Engineer: One loop arginine stands out on our target, a DUF2141 domain-containing protein from Pseudomonadota, because both chains of the antibody Fv meet over it.

The target sequence: MKRLAILAMLLIATYTQAGELKLELYGQGLAGSQIRVAVYSANAPEQFPRGEKFYRGTASEASSDRLIVLLPDLPSGRYAVAVYADNNRNGRLDRNFLGVPTEIYGFSNNARGRFGPPGFAEAAFELGDGTVAQSIHLK

The starting Fv: VH: QVQLVQSGAEVKKPGASVKVSCKAFGYTFTNSVLHWVRQAPGQGLEWVGWINPESGKTRYAQKFQGRVTMTRDTSISTAYMELSRLRSDDTAVYYCARLGTVWNDSLVSWGQGTMVTVSS VL: DIQMTQSPSSVSASVGDRVTIACQASQYIVDSLNWYQQRPGKAPQLLIYAASYLASGVPSRFSGSGSGTDFTLTINSLQPEDFATYYCQQSYSTPFTFGGGTKLEIK

Predicted structure:
């Protein structure tokens, strides 16, 4: 009885650390698009931003060039976020024949790569048990 | 783990229609575009079209335009493909497949396939 | 439509061999080239995406290379489970189009 109760208390104590991510997304061309968000965890940083093993994803319609996305109940830890404005709703970041994106996009910390997306470390941020805001300029 | 479970095999006569279902598990259904791809016996893969489950928007390969309809029911995480005015060269395995993330536009998860046989 | 020409159509090889499979696009597709493996009676499975990135769980003996119009899948040290049909596919624009396939058979 005492050992079972102690184990239950320990499981409850380790269970309580979760936070909320508030994404403040903005950019010219956001309005009228489906805004797609992918959240990657530090558990698999090599997945960011191309991998299929993201922690959470959302798709939201933007009615203006600014959109707030709330992502509650994220375990405490390190994350990186990729976002883009999907204006034809094909679920892809469209590119022209030169390979240049024709839709606006962004990453947490407003990170940018030299010739492609940034790495996880550049886009990473800490999330505790409160609300963390990430302001991301899609361009 | 992501899983796409399709409806069972169908045998149809020419001129009939078929409706194949694809039920999604292990991810938020409305967050990924679903594609349909077919494979005639002993042949390669042929793209049919896609549906965005959030918006309901679709796009079809030109050869299927006017004969294919893709729909979904978000309350049961299920996509459908209906092909009408069937003919013998529509005999194939029909797959649903999930499109990848922002920077990965490959077909990352596939259903088990649905054999549709069209014979007189 | 973007045509994908895949060669050879079949390869006979032994366990431990190194095999290369070529795929050519009819126009520039950047790195929007994916490779799938299909075992007999099974659905295709993603092997490589964006020309050179291994899908989750794919063994390191598989590699992809190329950009633009010419792409290659390489399998180093073939294993018994690698005897399957391989398809390249462009994801640059719809309609998505596939190569004709390469059947890899045991010698």
């Amino acid at each position: 009885m005492k050992r079972l109760a102690i184990l239950a208390m320990l499981l409850i104590a380790t269970y309580t650390q979760a936070g909320e991510l508030k994404l403040e997304l903005y950019g010219q061309g956001l309005a009228g698009s489906q805004i797609r968000v992918a959240v990657y965890s530090a558990n698999a940083p090599e997945q960011f931003p191309r991998g299929e093993k993201f922690y959470r994803g959302t798709a939201s319609e933007a009615s203006s060039d600014r959109l707030i996305v709330l992502l509650p109940d994220l375990p405490s830890g390190r994350y990186a976020v990729a976002v883009y404005a999907d204006n034809n709703r094909n679920g892809r970041l469209d590119r022209n024949f030169l390979g240049v994106p024709t839709e606006i996009y962004g990453f947490s910390n407003n990170a940018r790569g030299r010739f492609g997306p940034p790495g996880f470390a550049e886009a990473a941020f800490e999330l505790g048990d409160g609300t963390v805001a990430q302001s991301i300029h899609l361009k | 783990q992501v899983q796409l479970v399709q409806s069972g095999a169908e045998v149809k006569k020419p001129g009939a229609s078929v409706k194949v279902s694809c039920k999604a598990f292990g991810y938020t259904f409305t967050n990924s575009v679903l594609h349909w791809v077919r494979q005639a016996p002993g042949q390669g893969l042929e793209w049919v079209g896609w549906i965005n489950p959030e918006s309901g928007k679709t796009r079809y390969a030109q050869k299927f335009q006017g004969r294919v309809t893709m729909t979904r029911d978000t309350s049961i995480s299920t996509a459908y493909m209906e092909l009408s005015r069937l003919r013998s060269d529509d005999t194939a395995v029909y797959y649903c497949a999930r499109l990848g993330t922002v920077w990965n536009d490959s077909l990352v998860s596939w259903g088990q396939g649905t054999m549709v046989t069209v014979s007189s | 439509d973007i045509q994908m020409t895949q060669s050879p159509s079949s390869v006979s090889a032994s366990v431990g061999d190194r095999v290369t499979i070529a795929c050519q696009a009819s126009q520039y597709i950047v790195d929007s080239l994916n490779w799938y493996q299909q075992r007999p009676g099974k659905a295709p499975q993603l092997l490589i995406y964006a020309a050179s990135y291994l899908a989750s769980g794919v063994p390191s003996r598989f590699s992809g290379s190329g950009s633009g119009t010419d792409f290659t899948l390489t399998i180093n040290s073939l294993q018994p489970e690698d005897f399957a049909t391989y398809y390249c596919q462009q994801s640059y624009s719809t309609p998505f189009t596939f190569g004709g396939g390469t059947k890899l058979e045991i010698k």

Analyst: That is Arg92, held between CDR-H3 and CDR-L3. All structures and binding effects here are computed, not measured. Numbering is sequential along each chain. Antibody residues carry VH or VL, and unlabelled residues are the target's.

Engineer: What's the binding outcome of VL p.Thr94Asp?

Analyst: A large predicted improvement, making this the current lead. The CDR-L3 threonine only grazes Arg92, whereas aspartate forms a salt bridge with it. That charge pairing probably explains the gain, even though Arg92 gives up its bridge to VH Asp105 and its hydrogen bond to the VL Tyr92 backbone.

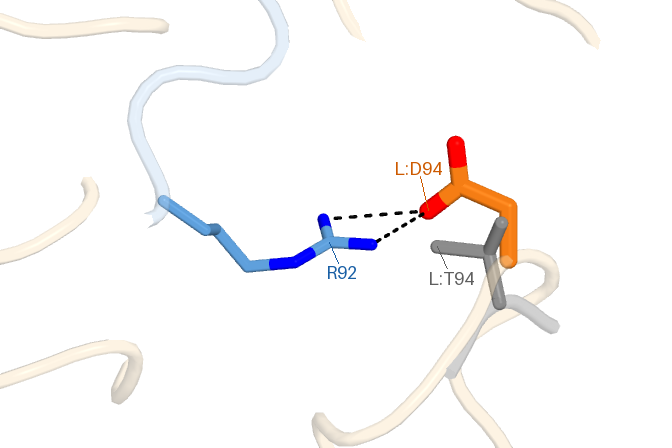
VL p.Thr94Asp beside Arg92, with the old side chain gray, the new one orange and the target blue. Dashes in these pictures mark polar contacts in a single prediction; the discussion ignores those that don't recur across predictions.

Engineer: If VH p.Gly100Leu / VL p.Val30Ala were made, would you call the result stronger or weaker?

Analyst: Much weaker in prediction, with no reliable bound arrangement. In the current lead, VH Gly100 in CDR-H3 brushes Gly91, and VL Val30 in CDR-L1 rests against Arg95 and Gly99. Leucine may crowd its loop while alanine sheds packing, but the effects can't be separated.

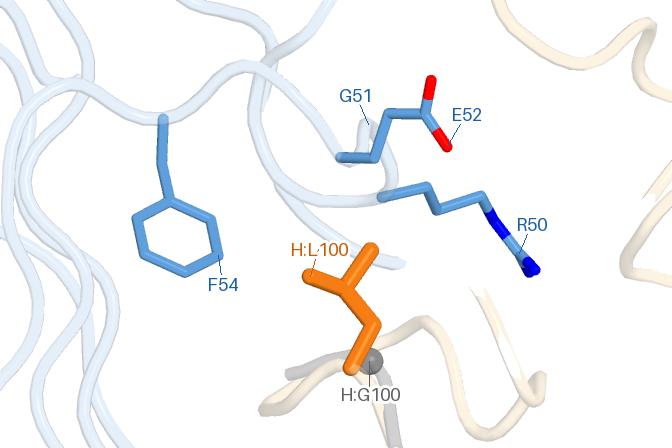
VH p.Gly100Leu with target Arg50, Gly51, Glu52 and Phe54.

Engineer: In the model, does VH p.Lys57Gln / p.Trp103Phe tighten or loosen the complex?

Analyst: It tightens the modelled complex, and both changes carry forward. In CDR-H2, glutamine keeps lysine's contact with Arg89 and adds a hydrogen bond to the Asn88 backbone. In CDR-H3, phenylalanine loses Pro117 but still occupies the largely hydrophobic pocket of Pro49, Arg50, Leu93, Tyr105 and Phe107. Either change could be responsible.

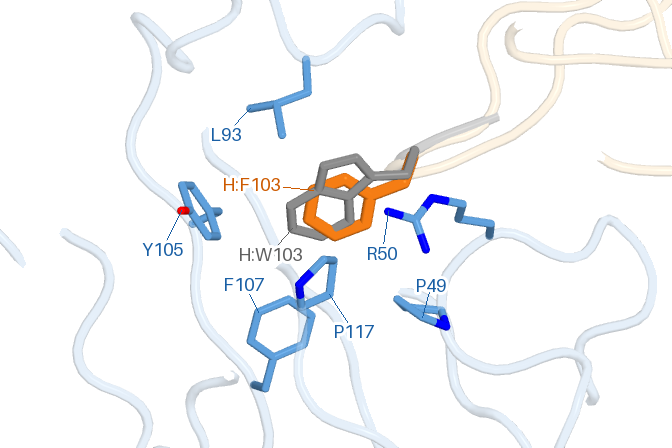
VH p.Trp103Phe among target Pro49, Arg50, Leu93, Tyr105, Phe107 and Pro117.

Engineer: Any binding benefit from VH p.Ser32Tyr?

Analyst: No predicted benefit and no harm, so the current lead stays. The CDR-H1 serine hardly reaches Arg36, while tyrosine lies against Phe54. Hydrogen bonds to Thr58 and Gln47 disappear elsewhere, perhaps cancelling the added packing.

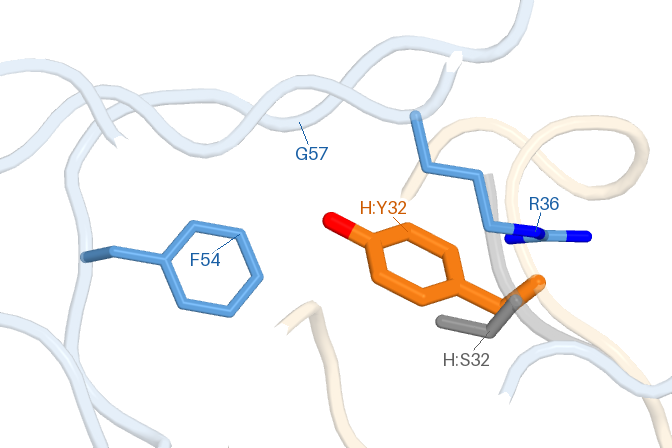
VH p.Ser32Tyr with target Arg36, Phe54 and Gly57.

Engineer: What's the outcome of VH p.Ser32Tyr / p.Glu54Lys / p.Gln57Lys / p.Thr101Pro?

Analyst: A predicted improvement, and this candidate becomes the current lead. Tyrosine now bonds to the Gly57 backbone besides touching Phe54. In CDR-H2, VH Lys54 bonds to the backbone of Ala59, which glutamate only leaned on, and the restored VH Lys57 keeps the Asn88 bond. Proline retains threonine's Phe54 contact, adds Glu52 and may stiffen CDR-H3. The credit belongs to the set.

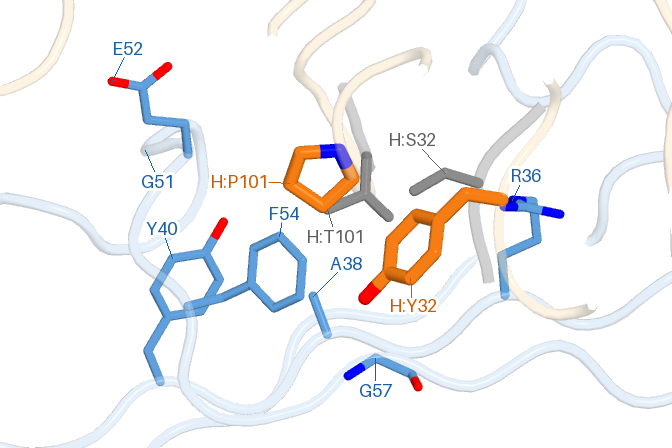
VH p.Thr101Pro / p.Ser32Tyr with target Arg36, Tyr40, Glu52, Phe54 and Gly57.

Engineer: Would VH p.Asn52Phe / VL p.Ser56Tyr / VL p.Ser91Asn make a stronger or weaker binder?

Analyst: Far weaker, as predicted, and no convincing complex emerges. VH Asn52 in CDR-H2 normally hydrogen-bonds to Gln34 and the Arg89 backbone, which a phenyl ring cannot do. That is a plausible cause, though the replaced serines also touch the target: VL Ser56 at Glu52 and Lys53, and VL Ser91 at Arg92.

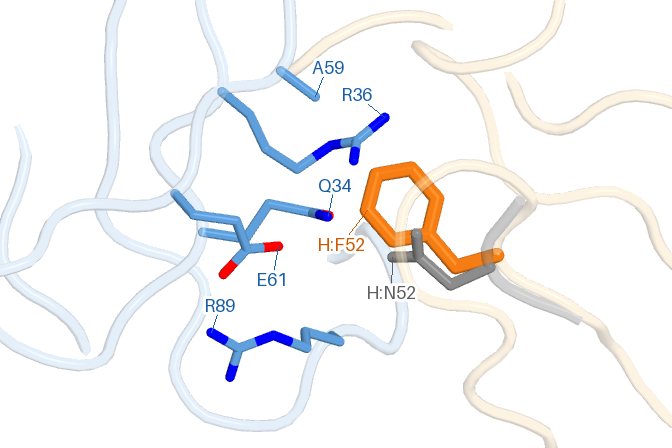
VH p.Asn52Phe laid onto the earlier design's pose, near target Gln34, Arg36 and Arg89.

Engineer: Does VL p.Asp31Gln tighten or loosen the complex?

Analyst: It loosens the computed complex. The CDR-L1 aspartate forms a salt bridge with Arg95, while neutral glutamine finds no lasting partner. Neighbouring VL Val30 and VL Ser32 also lose Arg95, suggesting that the charge holds this arginine against the loop.

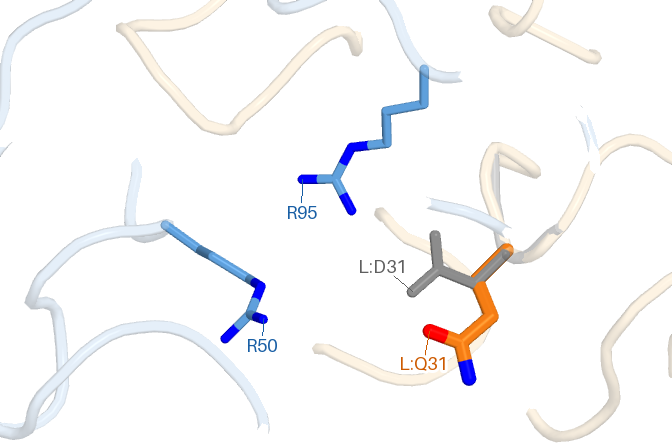
VL p.Asp31Gln with target Arg50 and Arg95.

Engineer: Any benefit from VH p.Ser55Asp / VL p.Tyr53Glu / VL p.Phe96Ser?

Analyst: Yes, a predicted benefit, and all three enter the current lead. Where the CDR-H2 serine made only glancing contacts, aspartate bridges to Arg89, despite the like charge of nearby Glu61. The VL changes give up aromatic packing against Arg50 and Arg92, respectively, without steady replacements. The bridge may outweigh those losses, but no candidate isolates it.

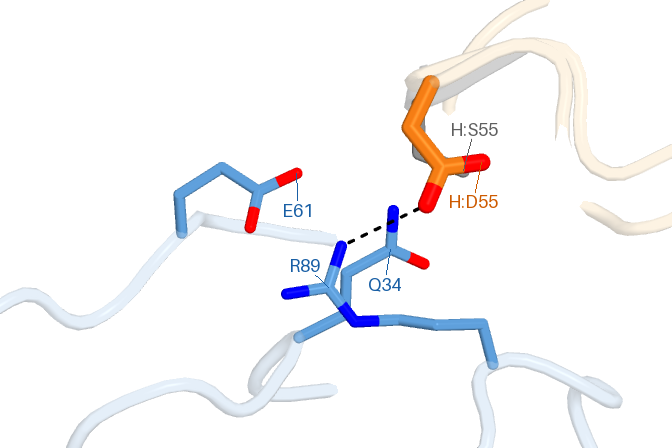
VH p.Ser55Asp with target Gln34, Glu61 and Arg89.

Engineer: What happens to binding with VH p.Asn104Asp / VL p.Ser32Arg?

Analyst: A predicted reduction. The CDR-H3 asparagine bonds to the Arg50 backbone, and the CDR-L1 serine to Arg95. Their replacements put an acid near Glu52 and a base near Arg50 and Arg95, so repulsion is likely at both. VL Asp31 also loses its Arg95 bridge.

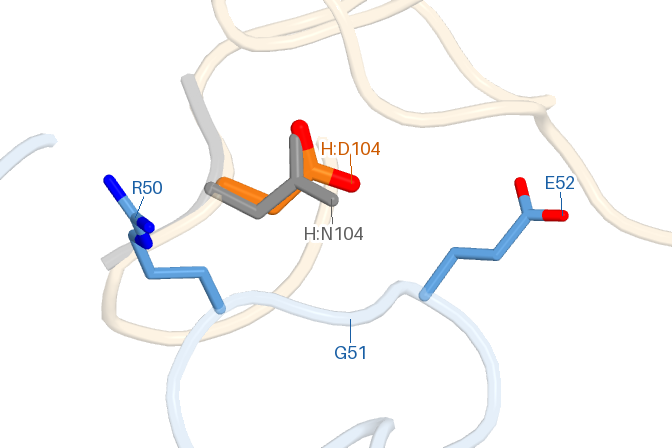
VH p.Asn104Asp with target Arg50, Gly51 and Glu52.

Engineer: Stronger or weaker with VH p.Asp55Ile / VH p.Arg98Lys / VL p.Ser91Asp / VL p.Asp94Thr?

Analyst: Much weaker in the model. Isoleucine touches Arg89 without pairing with its charge, and threonine abandons the Arg92 bridge. VL Asp91 merely retains serine's backbone bond to Arg92, and VH Lys98 gains a bond to Tyr55. The lost salt bridges seem the likeliest cause.

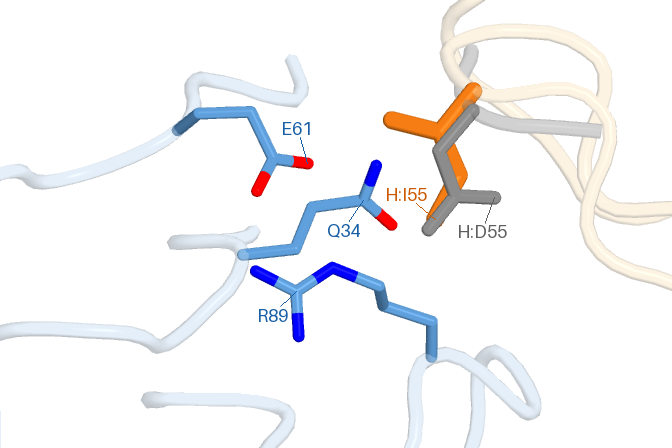
VH p.Asp55Ile with target Gln34, Glu61 and Arg89.

Engineer: Does VL p.Ser56Trp / p.Asp94Asn tighten or loosen things?

Analyst: Neither; modelled binding is about the same, and the current lead holds. In CDR-L2, tryptophan trades serine's side-chain bond to Glu52 for broader packing, adding Ala44, Gln47 and Phe54. Asparagine only skims Arg92. The new surface may compensate for the missing bridge, or asparagine may simply be tolerated.

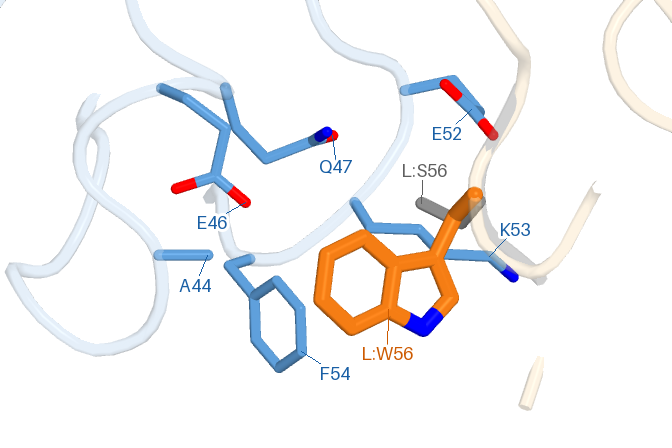
VL p.Ser56Trp with target Ala44, Gln47, Glu52, Lys53 and Phe54.

Engineer: Any benefit from VH p.Asn52Tyr / VH p.Asp55Glu / VH p.Asp105Thr / VL p.Ser56His?

Analyst: None. It's a large predicted liability, leaving no trustworthy pose. The original residues engage Gln34, Arg89, Arg92, Glu52 and Lys53. Again a ring replaces VH Asn52, which hints that the position needs something small and polar, though the other changes may contribute.

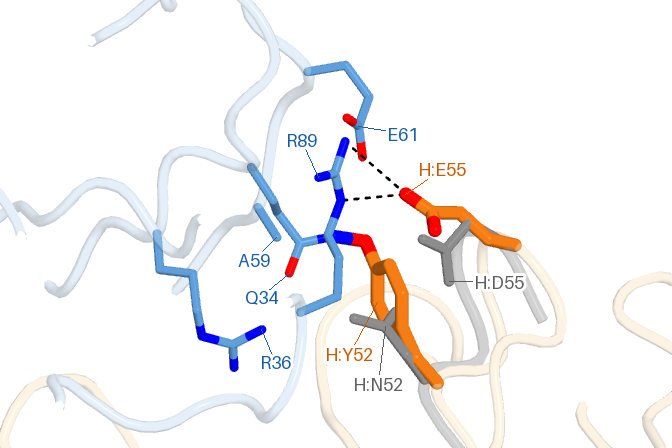
VH p.Asn52Tyr / p.Asp55Glu with target Gln34, Glu61 and Arg89.

Engineer: What's the outcome of VH p.Lys54Leu / VH p.Val102Met / VL p.Val30Gly / VL p.Asp31Asn?

Analyst: A large computed reduction. CDR-L1 loses its packing and its bridges to Arg50 and Arg95, echoing the earlier removal of that charge. In CDR-H3, valine spans the strands carrying Arg36 to Ala38 and Ala82 to Tyr84, while methionine leaves the first and reaches Phe107. Leucine also drops lysine's Ala59 backbone bond.

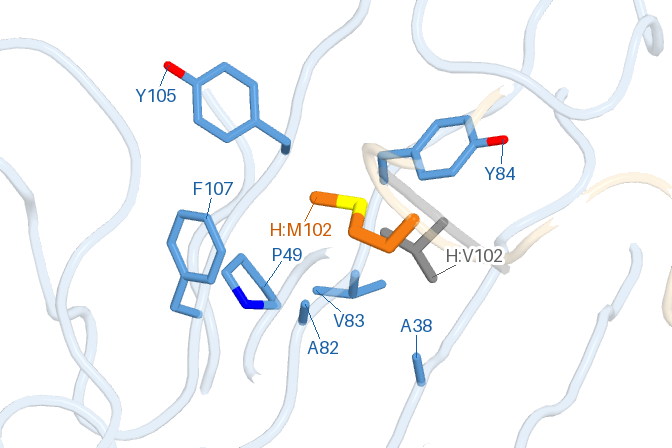
VH p.Val102Met with target Ala38, Ala82, Val83, Tyr84 and Phe107.

Engineer: Would you call VH p.Asp55Trp / p.Lys57Val stronger or weaker?

Analyst: Far weaker, by prediction. Tryptophan bonds to Glu61 and lies against Arg89, but forfeits the salt bridge. Valine loses the Asn88 bond and most contact with Arg89, while VH Lys54 comes away from Gln34 and Ala59. CDR-H2 appears to depend on its polar network.

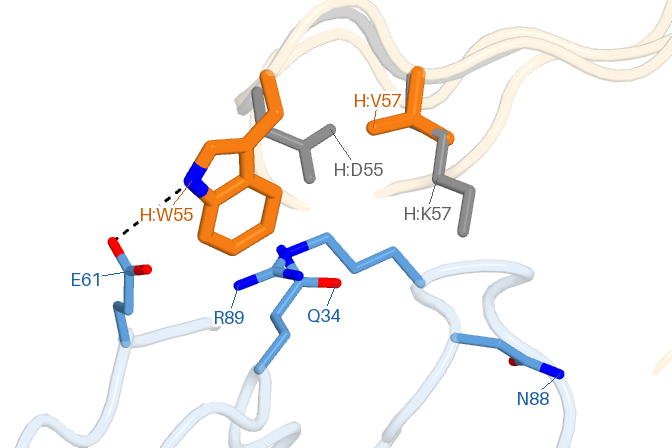
VH p.Asp55Trp / p.Lys57Val with target Gln34, Glu61, Asn88 and Arg89.

Engineer: Is the complex tighter or looser with VH p.Pro101Ala / p.Phe103Trp?

Analyst: Neither; predicted binding is comparable, so these aren't kept. Alanine touches Phe54 as proline does. Tryptophan occupies the same pocket as phenylalanine, gaining the target's Pro101 and Pro117 but losing Tyr84 and a backbone bond to Arg50. Either ring seems to fit.

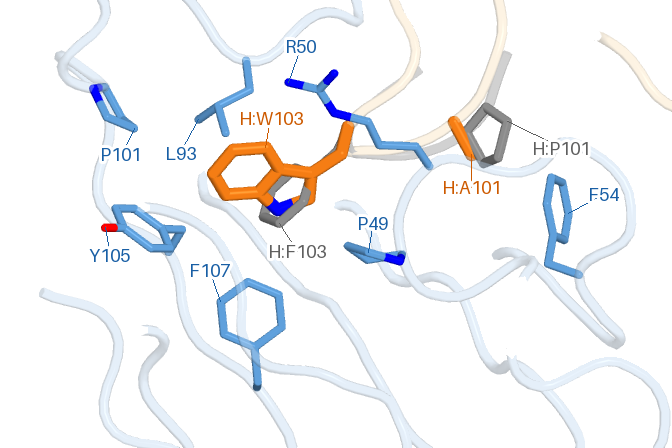
VH p.Phe103Trp / p.Pro101Ala with target Pro49, Phe54, Leu93, Tyr105 and Phe107.

Engineer: Any gain from VH p.Lys54Leu / VL p.Tyr92Met?

Analyst: No gain or harm is predicted, and the current lead stays. Leucine keeps lysine's packing and adds Ser60, without the Ala59 bond. In CDR-L3, methionine loses tyrosine's bonds to the backbone of Arg95, Asn96 and Phe97. The contacts don't explain why that costs so little.

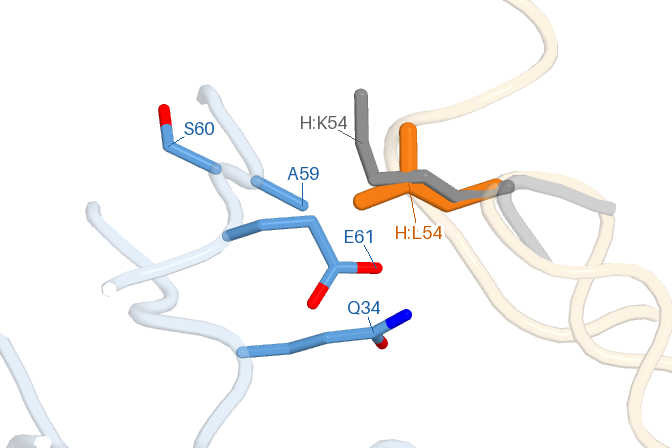
VH p.Lys54Leu with target Gln34, Ala59, Ser60 and Glu61.

Engineer: What's the binding outcome of VH p.Pro101Arg?

Analyst: A predicted reduction. Arginine keeps Phe54 and adds Ala38 and Gly57, but VH Val102 loses Arg36 and Val37, and VH Lys57 loses its Asn88 bond. With threonine, proline and alanine all accommodated here, the long side chain probably disturbs its neighbour.

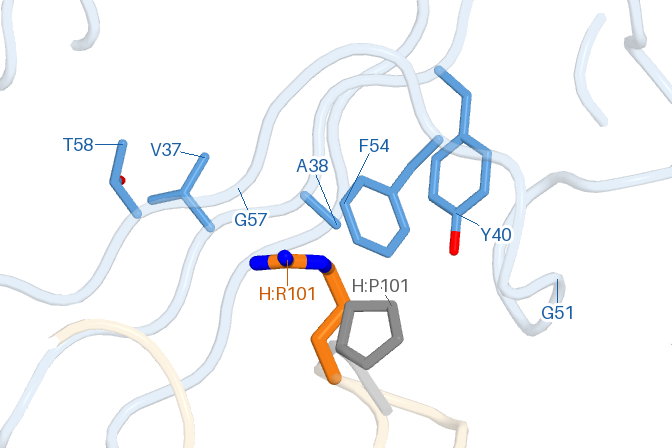
VH p.Pro101Arg with target Val37, Ala38, Phe54 and Gly57.

Engineer: Which candidate comes out best overall?

Analyst: The one carrying VH p.Ser32Tyr / p.Glu54Lys / p.Ser55Asp / p.Thr101Pro / p.Trp103Phe and VL p.Tyr53Glu / p.Thr94Asp / p.Phe96Ser. It is predicted to bind far better than the start, with a confidently modelled interface.

Its sequence: VH: QVQLVQSGAEVKKPGASVKVSCKAFGYTFTNYVLHWVRQAPGQGLEWVGWINPKDGKTRYAQKFQGRVTMTRDTSISTAYMELSRLRSDDTAVYYCARLGPVFNDSLVSWGQGTMVTVSS VL: DIQMTQSPSSVSASVGDRVTIACQASQYIVDSLNWYQQRPGKAPQLLIYAASELASGVPSRFSGSGSGTDFTLTINSLQPEDFATYYCQQSYSDPSTFGGGTKLEIK

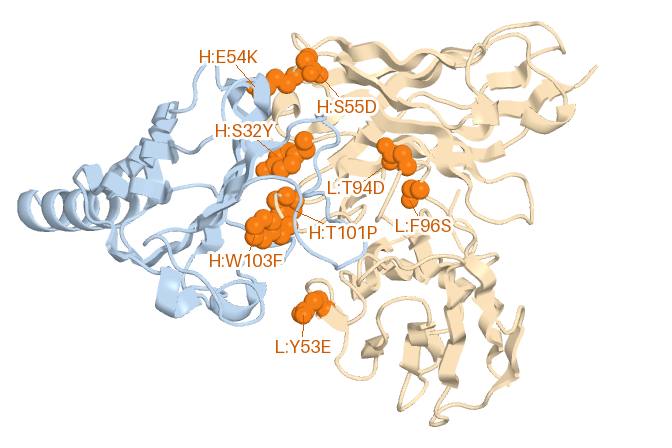
The whole final complex, with the target pale blue, the binder pale orange and side chains that differ from the start as orange spheres.

Engineer: So what does this target want from a binder?

Analyst: The predictions favor acids facing its loop arginines. Single changes support VL Asp94 against Arg92 and VL Asp31 against Arg95, while support for VH Asp55 against Arg89 comes only from combinations. In CDR-H3, they favor a compact residue at VH 101, valine at VH 102 across the strands, and an aromatic ring at VH 103 in the pocket. They also favor keeping the hydrogen bonds of VH Asn52, VH Asn104 and VL Ser32, with lysine or glutamine at VH 57.

They disfavor neutralising VL Asp31, placing arginine at VH 101, and setting like charges against the target at VH 104 and VL 32. Bulk at VH 52 or VH 100 and hydrophobic residues at VH 55 also look best avoided, though each appears only alongside other changes.